Designing a nanobody against a bacterial phosphotyrosine phosphatase

The target is a bacterial low molecular weight phosphotyrosine protein phosphatase: MADAAPVKVLFVCTHNKWRSTTGEAVFSRVAGVSARSAGTARDARHPVTVTDIRWADLIFVMEDQHEQRLRADFGQDVTGKTLHVLDIPDDFQFMDEALMALLRERCDPLIFGAA

The starting nanobody, numbered sequentially along its chain: EVQLVESGGGVVQPGGSLRLSCAASGFTFSDHGMYWYRQAAGIERELIAAITIKGRAFYVDSVKGRFTISRDNSENTMYLQMNSLRAEDTGLYYCATYKRISRRGFEPYWGQGTLVTVSS

Computed backbone of the complex, before any changes:
Amino acid sequence: MADAAPVKVLFVCTHNKWRSTTGEAVFSRVAGVSARSAGTARDARHPVTVTDIRWADLIFVMEDQHEQRLRADFGQDVTGKTLHVLDIPDDFQFMDEALMALLRERCDPLIFGAA
Amino acid sequence: EVQLVESGGGVVQPGGSLRLSCAASGFTFSDHGMYWYRQAAGIERELIAAITIKGRAFYVDSVKGRFTISRDNSENTMYLQMNSLRAEDTGLYYCATYKRISRRGFEPYWGQGTLVTVSS
């Protein structure tokens, strides 16, 4: 029997260097979840594309500014999406223990359960 | 007050099986996703399985195919059937849930944990 389709989750920060890549790494280890990450800046490691937006079932942005940029840049493609602002400040490096704990605390209930 | 009480831990040989239970009270169980976390010595707790309010299960890759999470909303109880146990499964197993505390925030609630030891 085929498994149910994965929940597709996009993590977005500014440069796609620390926060969003940590989110992708943490949740890529979960069967049933497909995770990607991107950045809002033009010089990000992977600048967010309309393909990323359309692919996602859930979009997690780190701050209000990221939500504002996505809505400005992608308009109607974002309006129809489930988007959450995680309110995680730019205080962490890749795979920081406190960052991973915040990501799990704020994303686990949104991905795995109805809050 | 939210209460989560794990049971069913014990000592088992590699390849063996155990069934964990999590009895819940102090909230509307059927309205919350439920979670199993595991903590090995010297390591932070890690999510191993989750079950949604509609019963859809998620597993980390290391346990998928060996562990089965389930829930019984009439008994306010979540279960974890653990088969084909390995030494690396040894650890303290925690039942958990989350309650929303703000537009963007959740508060985790944990049980006391039940110890699983896989040894020859």

Every structure and outcome here is computed, from predicted complexes judged at their interface, and none is measured.

Q: What does K99E, in the binder's CDR3, do to the starting template?

A: Predicted affinity stays about the same. Neither lysine nor glutamate keeps a steady contact with the target, which may be why reversing the charge matters so little. Elsewhere, binder K64 loses its salt bridge to target D3 with no evident net cost. The change is not kept.

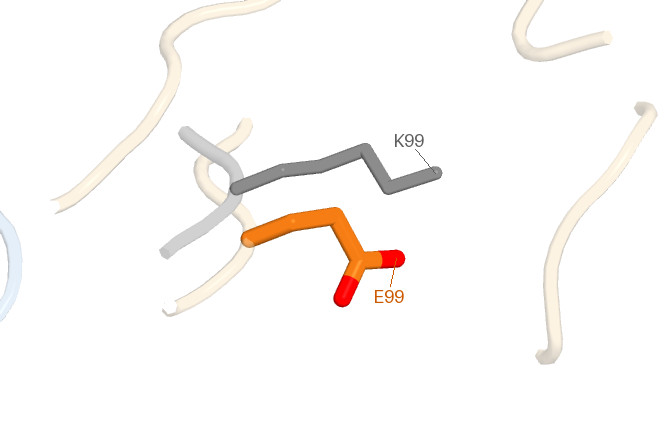
Binder K99E, with the old side chain gray and the new one orange; target residues are blue in close-ups, but none is near enough to appear here. Here and below, any dashes link polar atoms that lie close in one sampled model; the text goes by what most predictions agree on, which may be fewer bonds.

Q: How do R56N in CDR2 and R104K in CDR3 fare together?

A: They come out far behind in the prediction. In the template, binder R56 hydrogen-bonds to the backbone of target A5, while binder R104 forms a salt bridge with target D64 and rests against target V85. The variant has no reliable placement on the target. Asparagine shortens the reach and lysine offers fewer hydrogen bonds than arginine, so either change could be responsible.

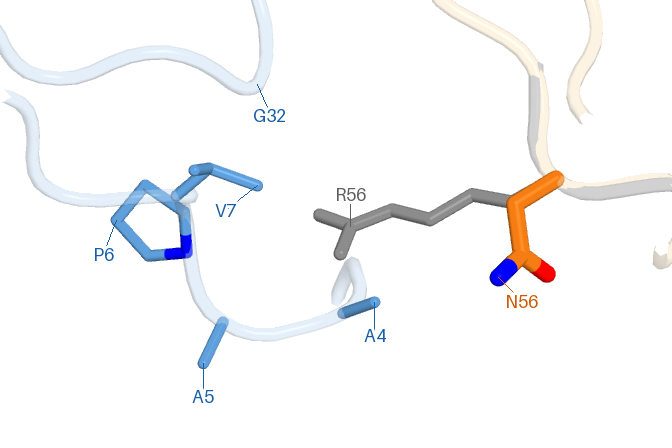
R56N, overlaid on the template's pose, with target A4, A5, P6, V7 and G32.

Q: What follows from pairing Y59V in CDR2 with R100L in CDR3?

A: The design is predicted to bind far worse. Binder Y59 makes a backbone-to-backbone hydrogen bond with target A31, and binder R100 only grazes target L110. With both replaced, the binding position becomes uncertain. The contacts do not readily explain this, since valine has the same backbone groups as tyrosine.

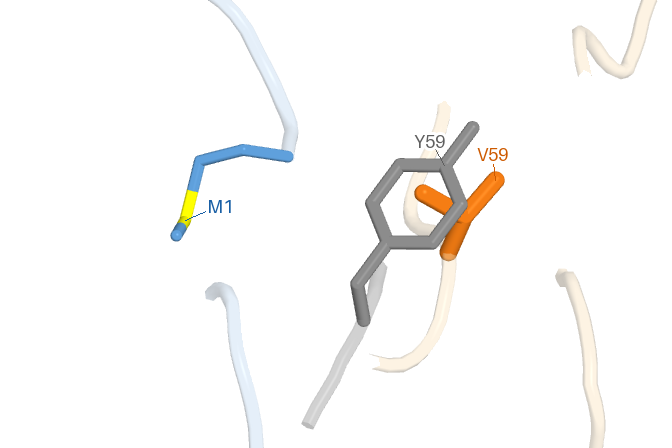
Y59V, shown with target M1.

Q: What is the effect of T52F in CDR2?

A: Predicted affinity is much lower. The binder's small threonine just brushes target F112, and with phenylalanine there the model cannot settle on a complex. Binder Y35, L47, A50 and F58 already surround that target side chain, so there may be no room for another ring.

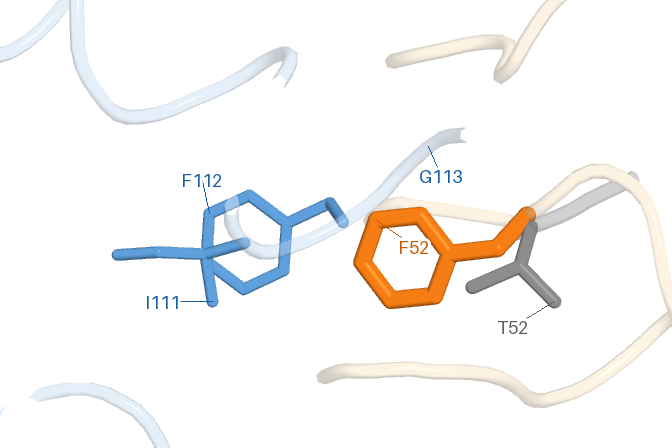
T52F on the template's pose, beside target I111, F112 and G113.

Q: How does R56V in CDR2 compare with the template?

A: It is far inferior by the score. Valine's short, nonpolar side chain cannot reproduce arginine's hydrogen bond to the backbone of target A5, and no dependable arrangement emerges. This step shows that replacing binder R56 can upset the prediction even with binder R104 intact.

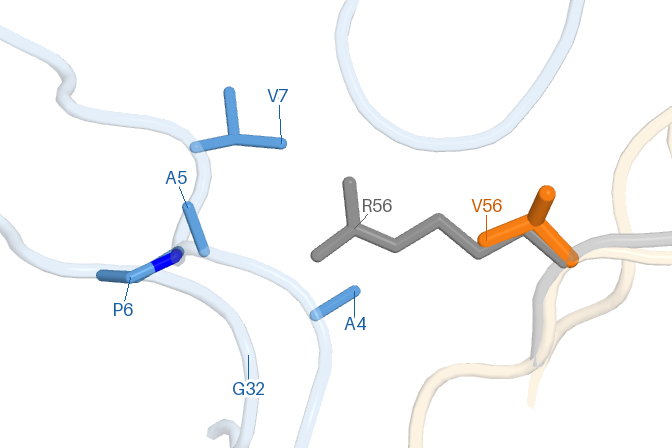
R56V on the template's pose, with target A4 through V7 and G32.

Q: What happens with two tryptophans, Y35W in CDR1 and P108W in CDR3?

A: The pair comes out about level with the template. Binder Y35 lies against target F112, and W35 extends that contact to target P109 and G113. Binder P108 hardly reaches target E105, whereas W108 hydrogen-bonds to its backbone and meets target D108 and P109.

Meanwhile, binder Y98 loses its contact with target D108. The larger rings may partly take over surface that was already covered, adding contacts without a net benefit. Neither change is carried forward.

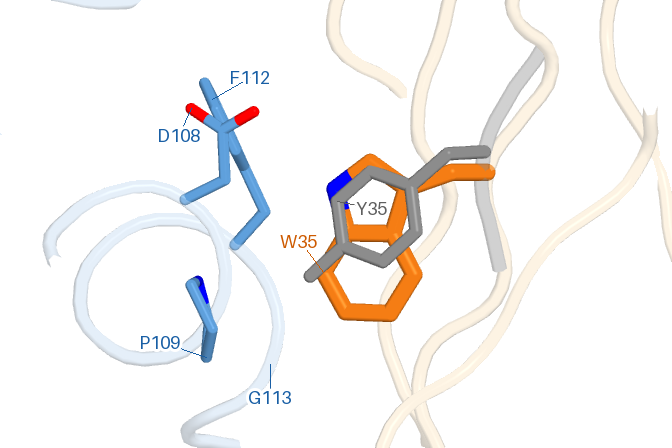
Y35W among target D108, P109, F112 and G113.

Q: Where does F106D in CDR3 leave the design?

A: It is predicted to bind far more weakly. Binder F106 covers target P109 and L110, both nonpolar, and the aspartate variant cannot be placed with confidence. A short, charged side chain is costly to pull out of water and probably suits this patch poorly.

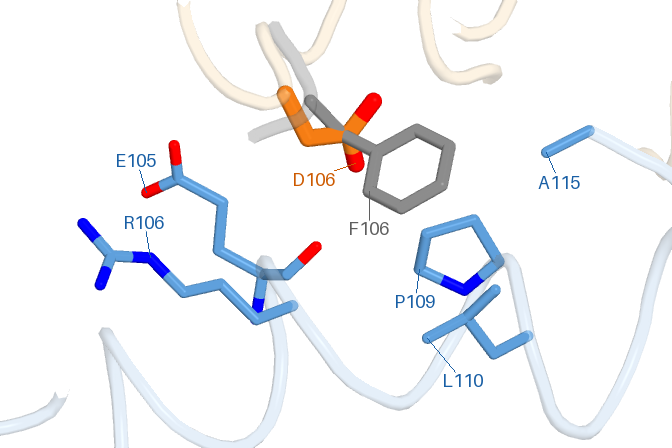
F106D on the template's pose, with target E105, R106, P109, L110 and A115.

Q: What does the prediction make of R56G in CDR2?

A: It falls far behind the template. Glycine removes the side chain that bonds to the backbone of target A5, and the complex is left ill defined. Extra flexibility in the loop could contribute, but the missing arginine is what this step shares with R56V.

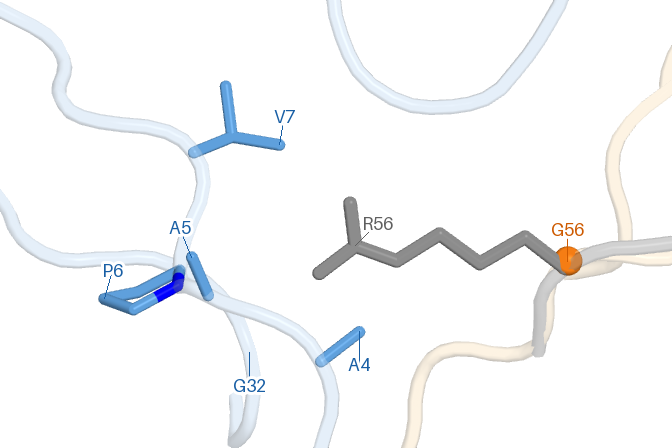
R56G on the template's pose, near target A4 through V7 and G32.

Q: What comes of F58Y in CDR2?

A: The variant is predicted to bind much worse. Binder F58 nestles among target V7, G32, V33 and F112, while the tyrosine version finds no convincing fit. The only addition is a hydroxyl, which suggests that this nonpolar site lacks either the space or a hydrogen-bond partner for it.

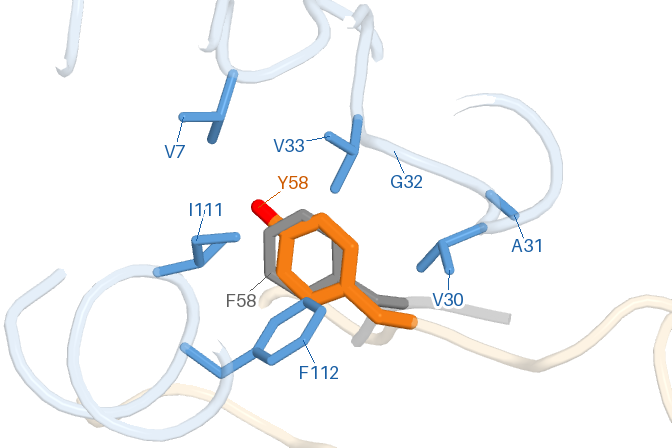
F58Y with target V7, V30 through V33, I111 and F112.

Q: How does the binder respond to Y35K in CDR1 together with F106Y in CDR3?

A: Its predicted affinity is far lower. The template sets binder Y35 against target F112 and binder F106 against target P109 and L110; the variant's placement is too uncertain to assign contacts. One change trades a ring for a charge and the other adds a hydroxyl, both beside nonpolar surface. This step cannot separate their effects.

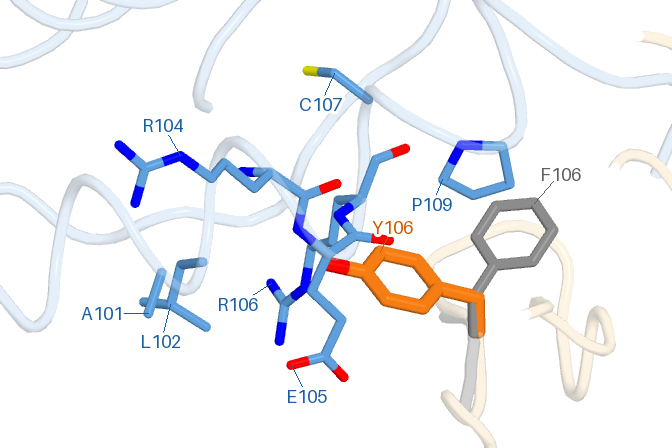
F106Y on the template's pose, with target A101, L102, R104 through C107 and P109.

Q: What about A57T in CDR2 combined with E107K in CDR3?

A: This pair comes out ahead in the prediction, and both changes enter the template. Neither binder position holds a steady contact with the target before or after, so direct contacts do not explain the gain. Threonine might steady the local backbone, or lysine might suit a target surface that carries acidic E105 and D108. Both ideas are conjecture, and the credit belongs to the pair.

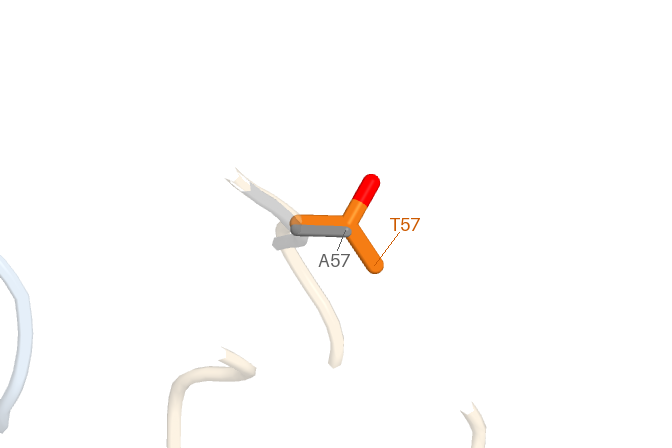
A57T, with no target residue close enough to be drawn.

Q: What does G33A in CDR1 do?

A: The design is predicted to bind more tightly and becomes the template, retaining T57 and K107. Glycine has no lasting contact, whereas alanine's methyl lightly touches target F112 and G113. Elsewhere, binder Y98 gives up a contact with target E105. The methyl may fill a small gap or make the loop less flexible.

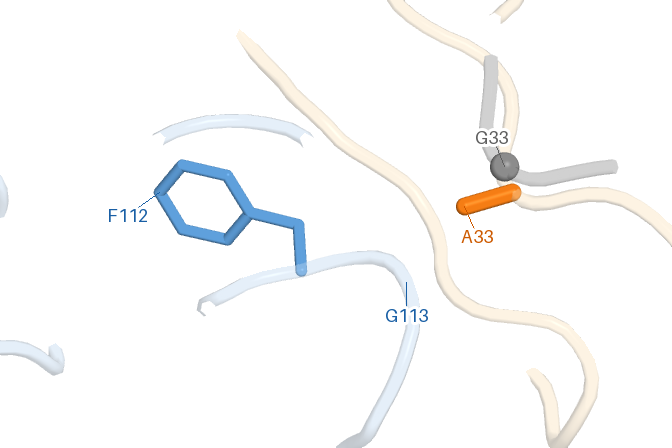
G33A beside target F112 and G113.

Q: How do F58Y in CDR2 and Y98K in CDR3 fare on this template?

A: Together they are far inferior by the score. Binder F58 occupies the site lined by target V7, G32, V33 and F112, and binder Y98 leans on target D108 and P109. No trustworthy complex forms once both are changed. F58Y alone is very damaging on the starting template, so this step says little about lysine at binder position 98.

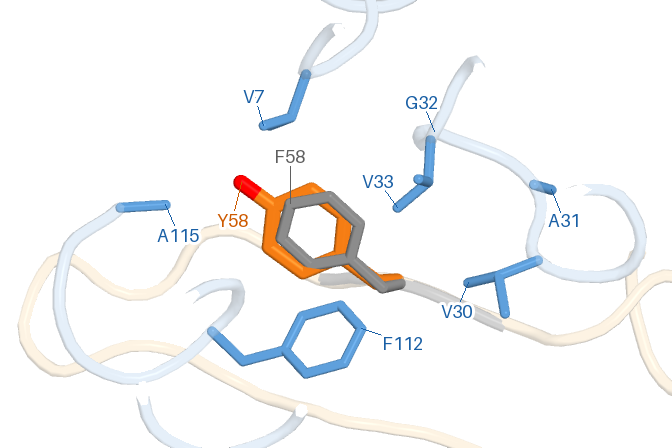
F58Y on the template's pose, with target V7, V30 through V33, F112 and A115.

Q: What is the result of F106L in CDR3?

A: Predicted affinity is much lower. The binder loses the ring that lies across target P109 and L110, and its position is no longer well defined. Leucine is hydrophobic too, so being nonpolar is apparently not enough. Taken with F106D, this suggests that the flat shape of the ring matters.

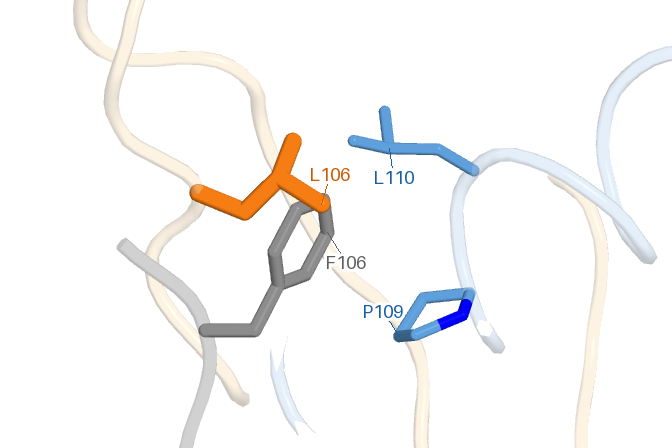
F106L next to target P109 and L110.

Q: What happens when Y59F in CDR2 accompanies Y98F in CDR3?

A: The variant is predicted to bind about as well as the template, which stays unchanged. Binder F59 preserves the backbone hydrogen bond to target A31, and binder F98 still rests on target D108 and P109. Both tyrosine hydroxyls appear dispensable, plausibly because one contact uses the main chain and the other uses the ring.

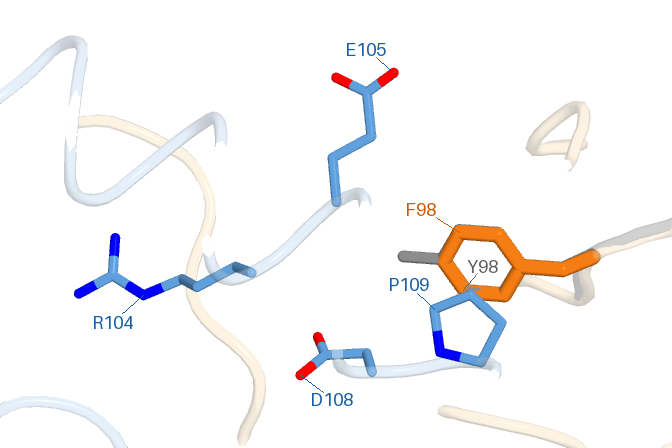
Y98F with target R104, E105, D108 and P109.

Q: How does R56K in CDR2 turn out?

A: It is predicted to bind far more weakly. Lysine keeps the positive charge but loses the hydrogen bond to the backbone of target A5, only skimming target A5 and V7. Binder Y35 also loses its packing against target D108 and its hydrogen bond to that residue's backbone.

Charge alone therefore seems insufficient. Together with the asparagine, valine and glycine variants, this points to a need for arginine's long reach and its hydrogen-bonding guanidinium group.

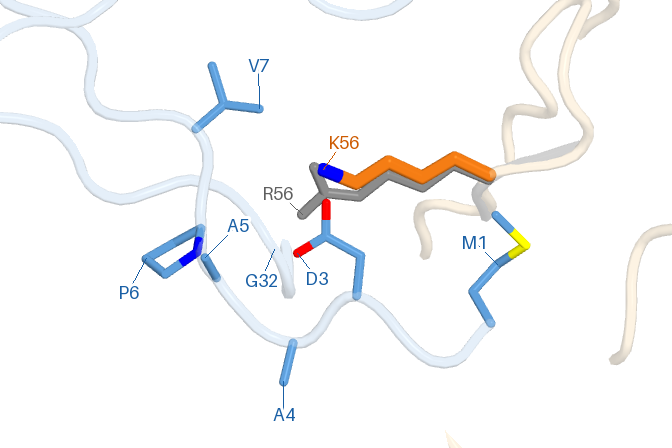
R56K with target M1, D3 through V7 and G32.

Q: What do T57A in CDR2 and F106H in CDR3 do together?

A: They roughly tie with the template by the score, and neither is adopted. Binder position 57 has no steady contact with either side chain. Histidine at binder position 106 covers target P109 and L110 as phenylalanine does, supporting the idea that a flat ring counts for more there than hydrophobicity. The tie also hints that binder T57 is not essential, although the two changes could offset each other.

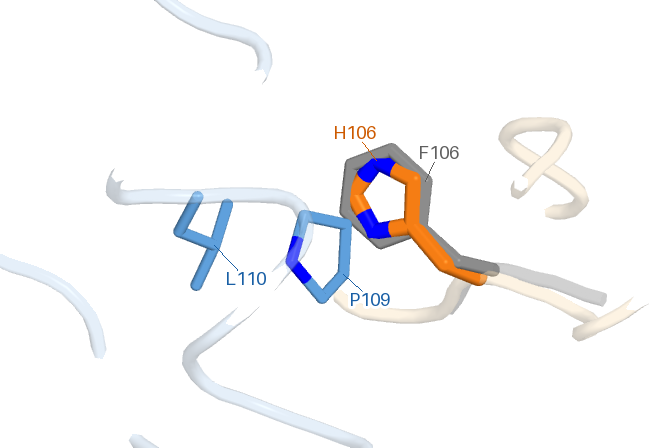
F106H beside target P109 and L110.

Q: Where does Y98V in CDR3 stand against the template?

A: It comes out far behind in the prediction. The binder's tyrosine spans target D108 and P109, and with valine the model finds no clear binding arrangement. Since phenylalanine is tolerated here alongside Y59F, the likely problem is that a short, branched side chain lacks the reach and broad face of a ring.

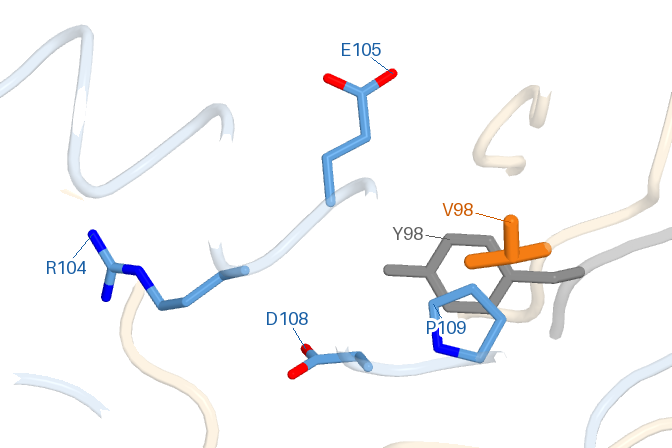
Y98V with target R104, E105, D108 and P109.

Q: What is the effect of A33K in CDR1 with Y59F in CDR2?

A: The pair is predicted to bind far worse. In the template, binder A33 sits at the edge of target F112 and G113, and binder Y59 pairs its backbone with that of target A31. The variant cannot be positioned reliably. Y59F is tolerated alongside Y98F, so suspicion falls on the long, charged lysine, which may not fit where a methyl does. It is not tested alone, however.

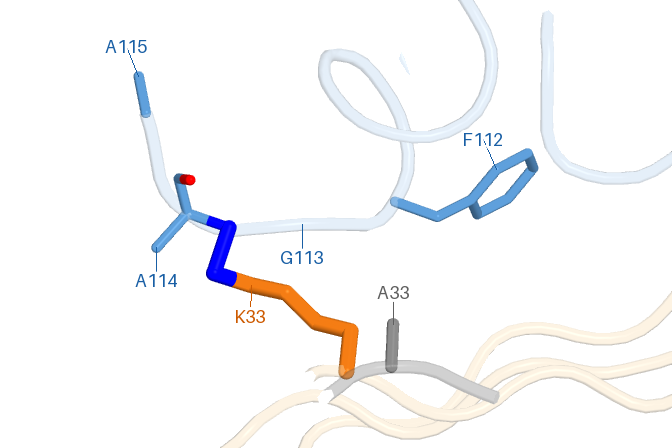
A33K with target F112, G113, A114 and A115.

The best design overall carries G33A, A57T and E107K, and is predicted to bind far better than the start, with a confidently modelled interface: EVQLVESGGGVVQPGGSLRLSCAASGFTFSDHAMYWYRQAAGIERELIAAITIKGRTFYVDSVKGRFTISRDNSENTMYLQMNSLRAEDTGLYYCATYKRISRRGFKPYWGQGTLVTVSS

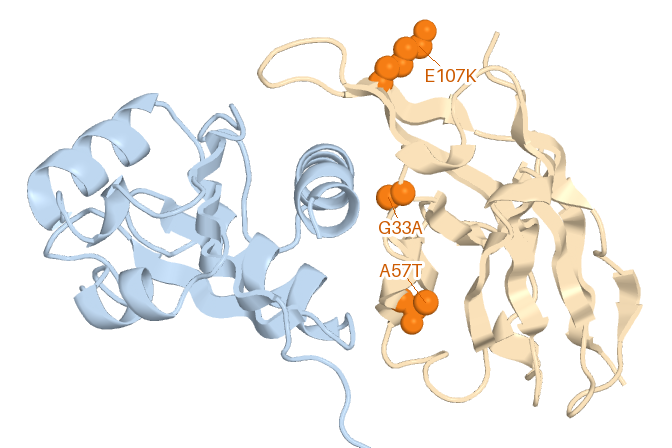
The whole final complex, with the target pale blue, the binder pale orange and the side chains changed by G33A, A57T and E107K as orange spheres.

The predictions favor a binder that fits closely around target F112 and lays rings over target P109 and L110. Binder Y35, L47, A50 and F58 surround the target phenylalanine, and F58 also reaches target V7, G32 and V33. Alanine is preferred to glycine at binder position 33. Binder position 98 suits tyrosine or phenylalanine, and position 106 suits phenylalanine or histidine, though each alternative is seen only in a paired step.

Among the polar contacts, the clearest predicted preference is for arginine at binder position 56, bonded to the backbone of target A5. In the final model, binder Y35 and Y37 hydrogen-bond to target D108, and the backbones of binder Y59 and D61 pair with those of target A31 and R29. Binder R104 forms salt bridges with target D64 and D87, although no step isolates its value. Binder T57 and K107 are favored as a pair without any steady contact.

The predictions argue against replacing binder R56, even with lysine, adding a hydroxyl to F58, or putting phenylalanine at position 52. They also disfavor giving up the rings at binder positions 98 and 106, and probably a long, charged side chain at position 33.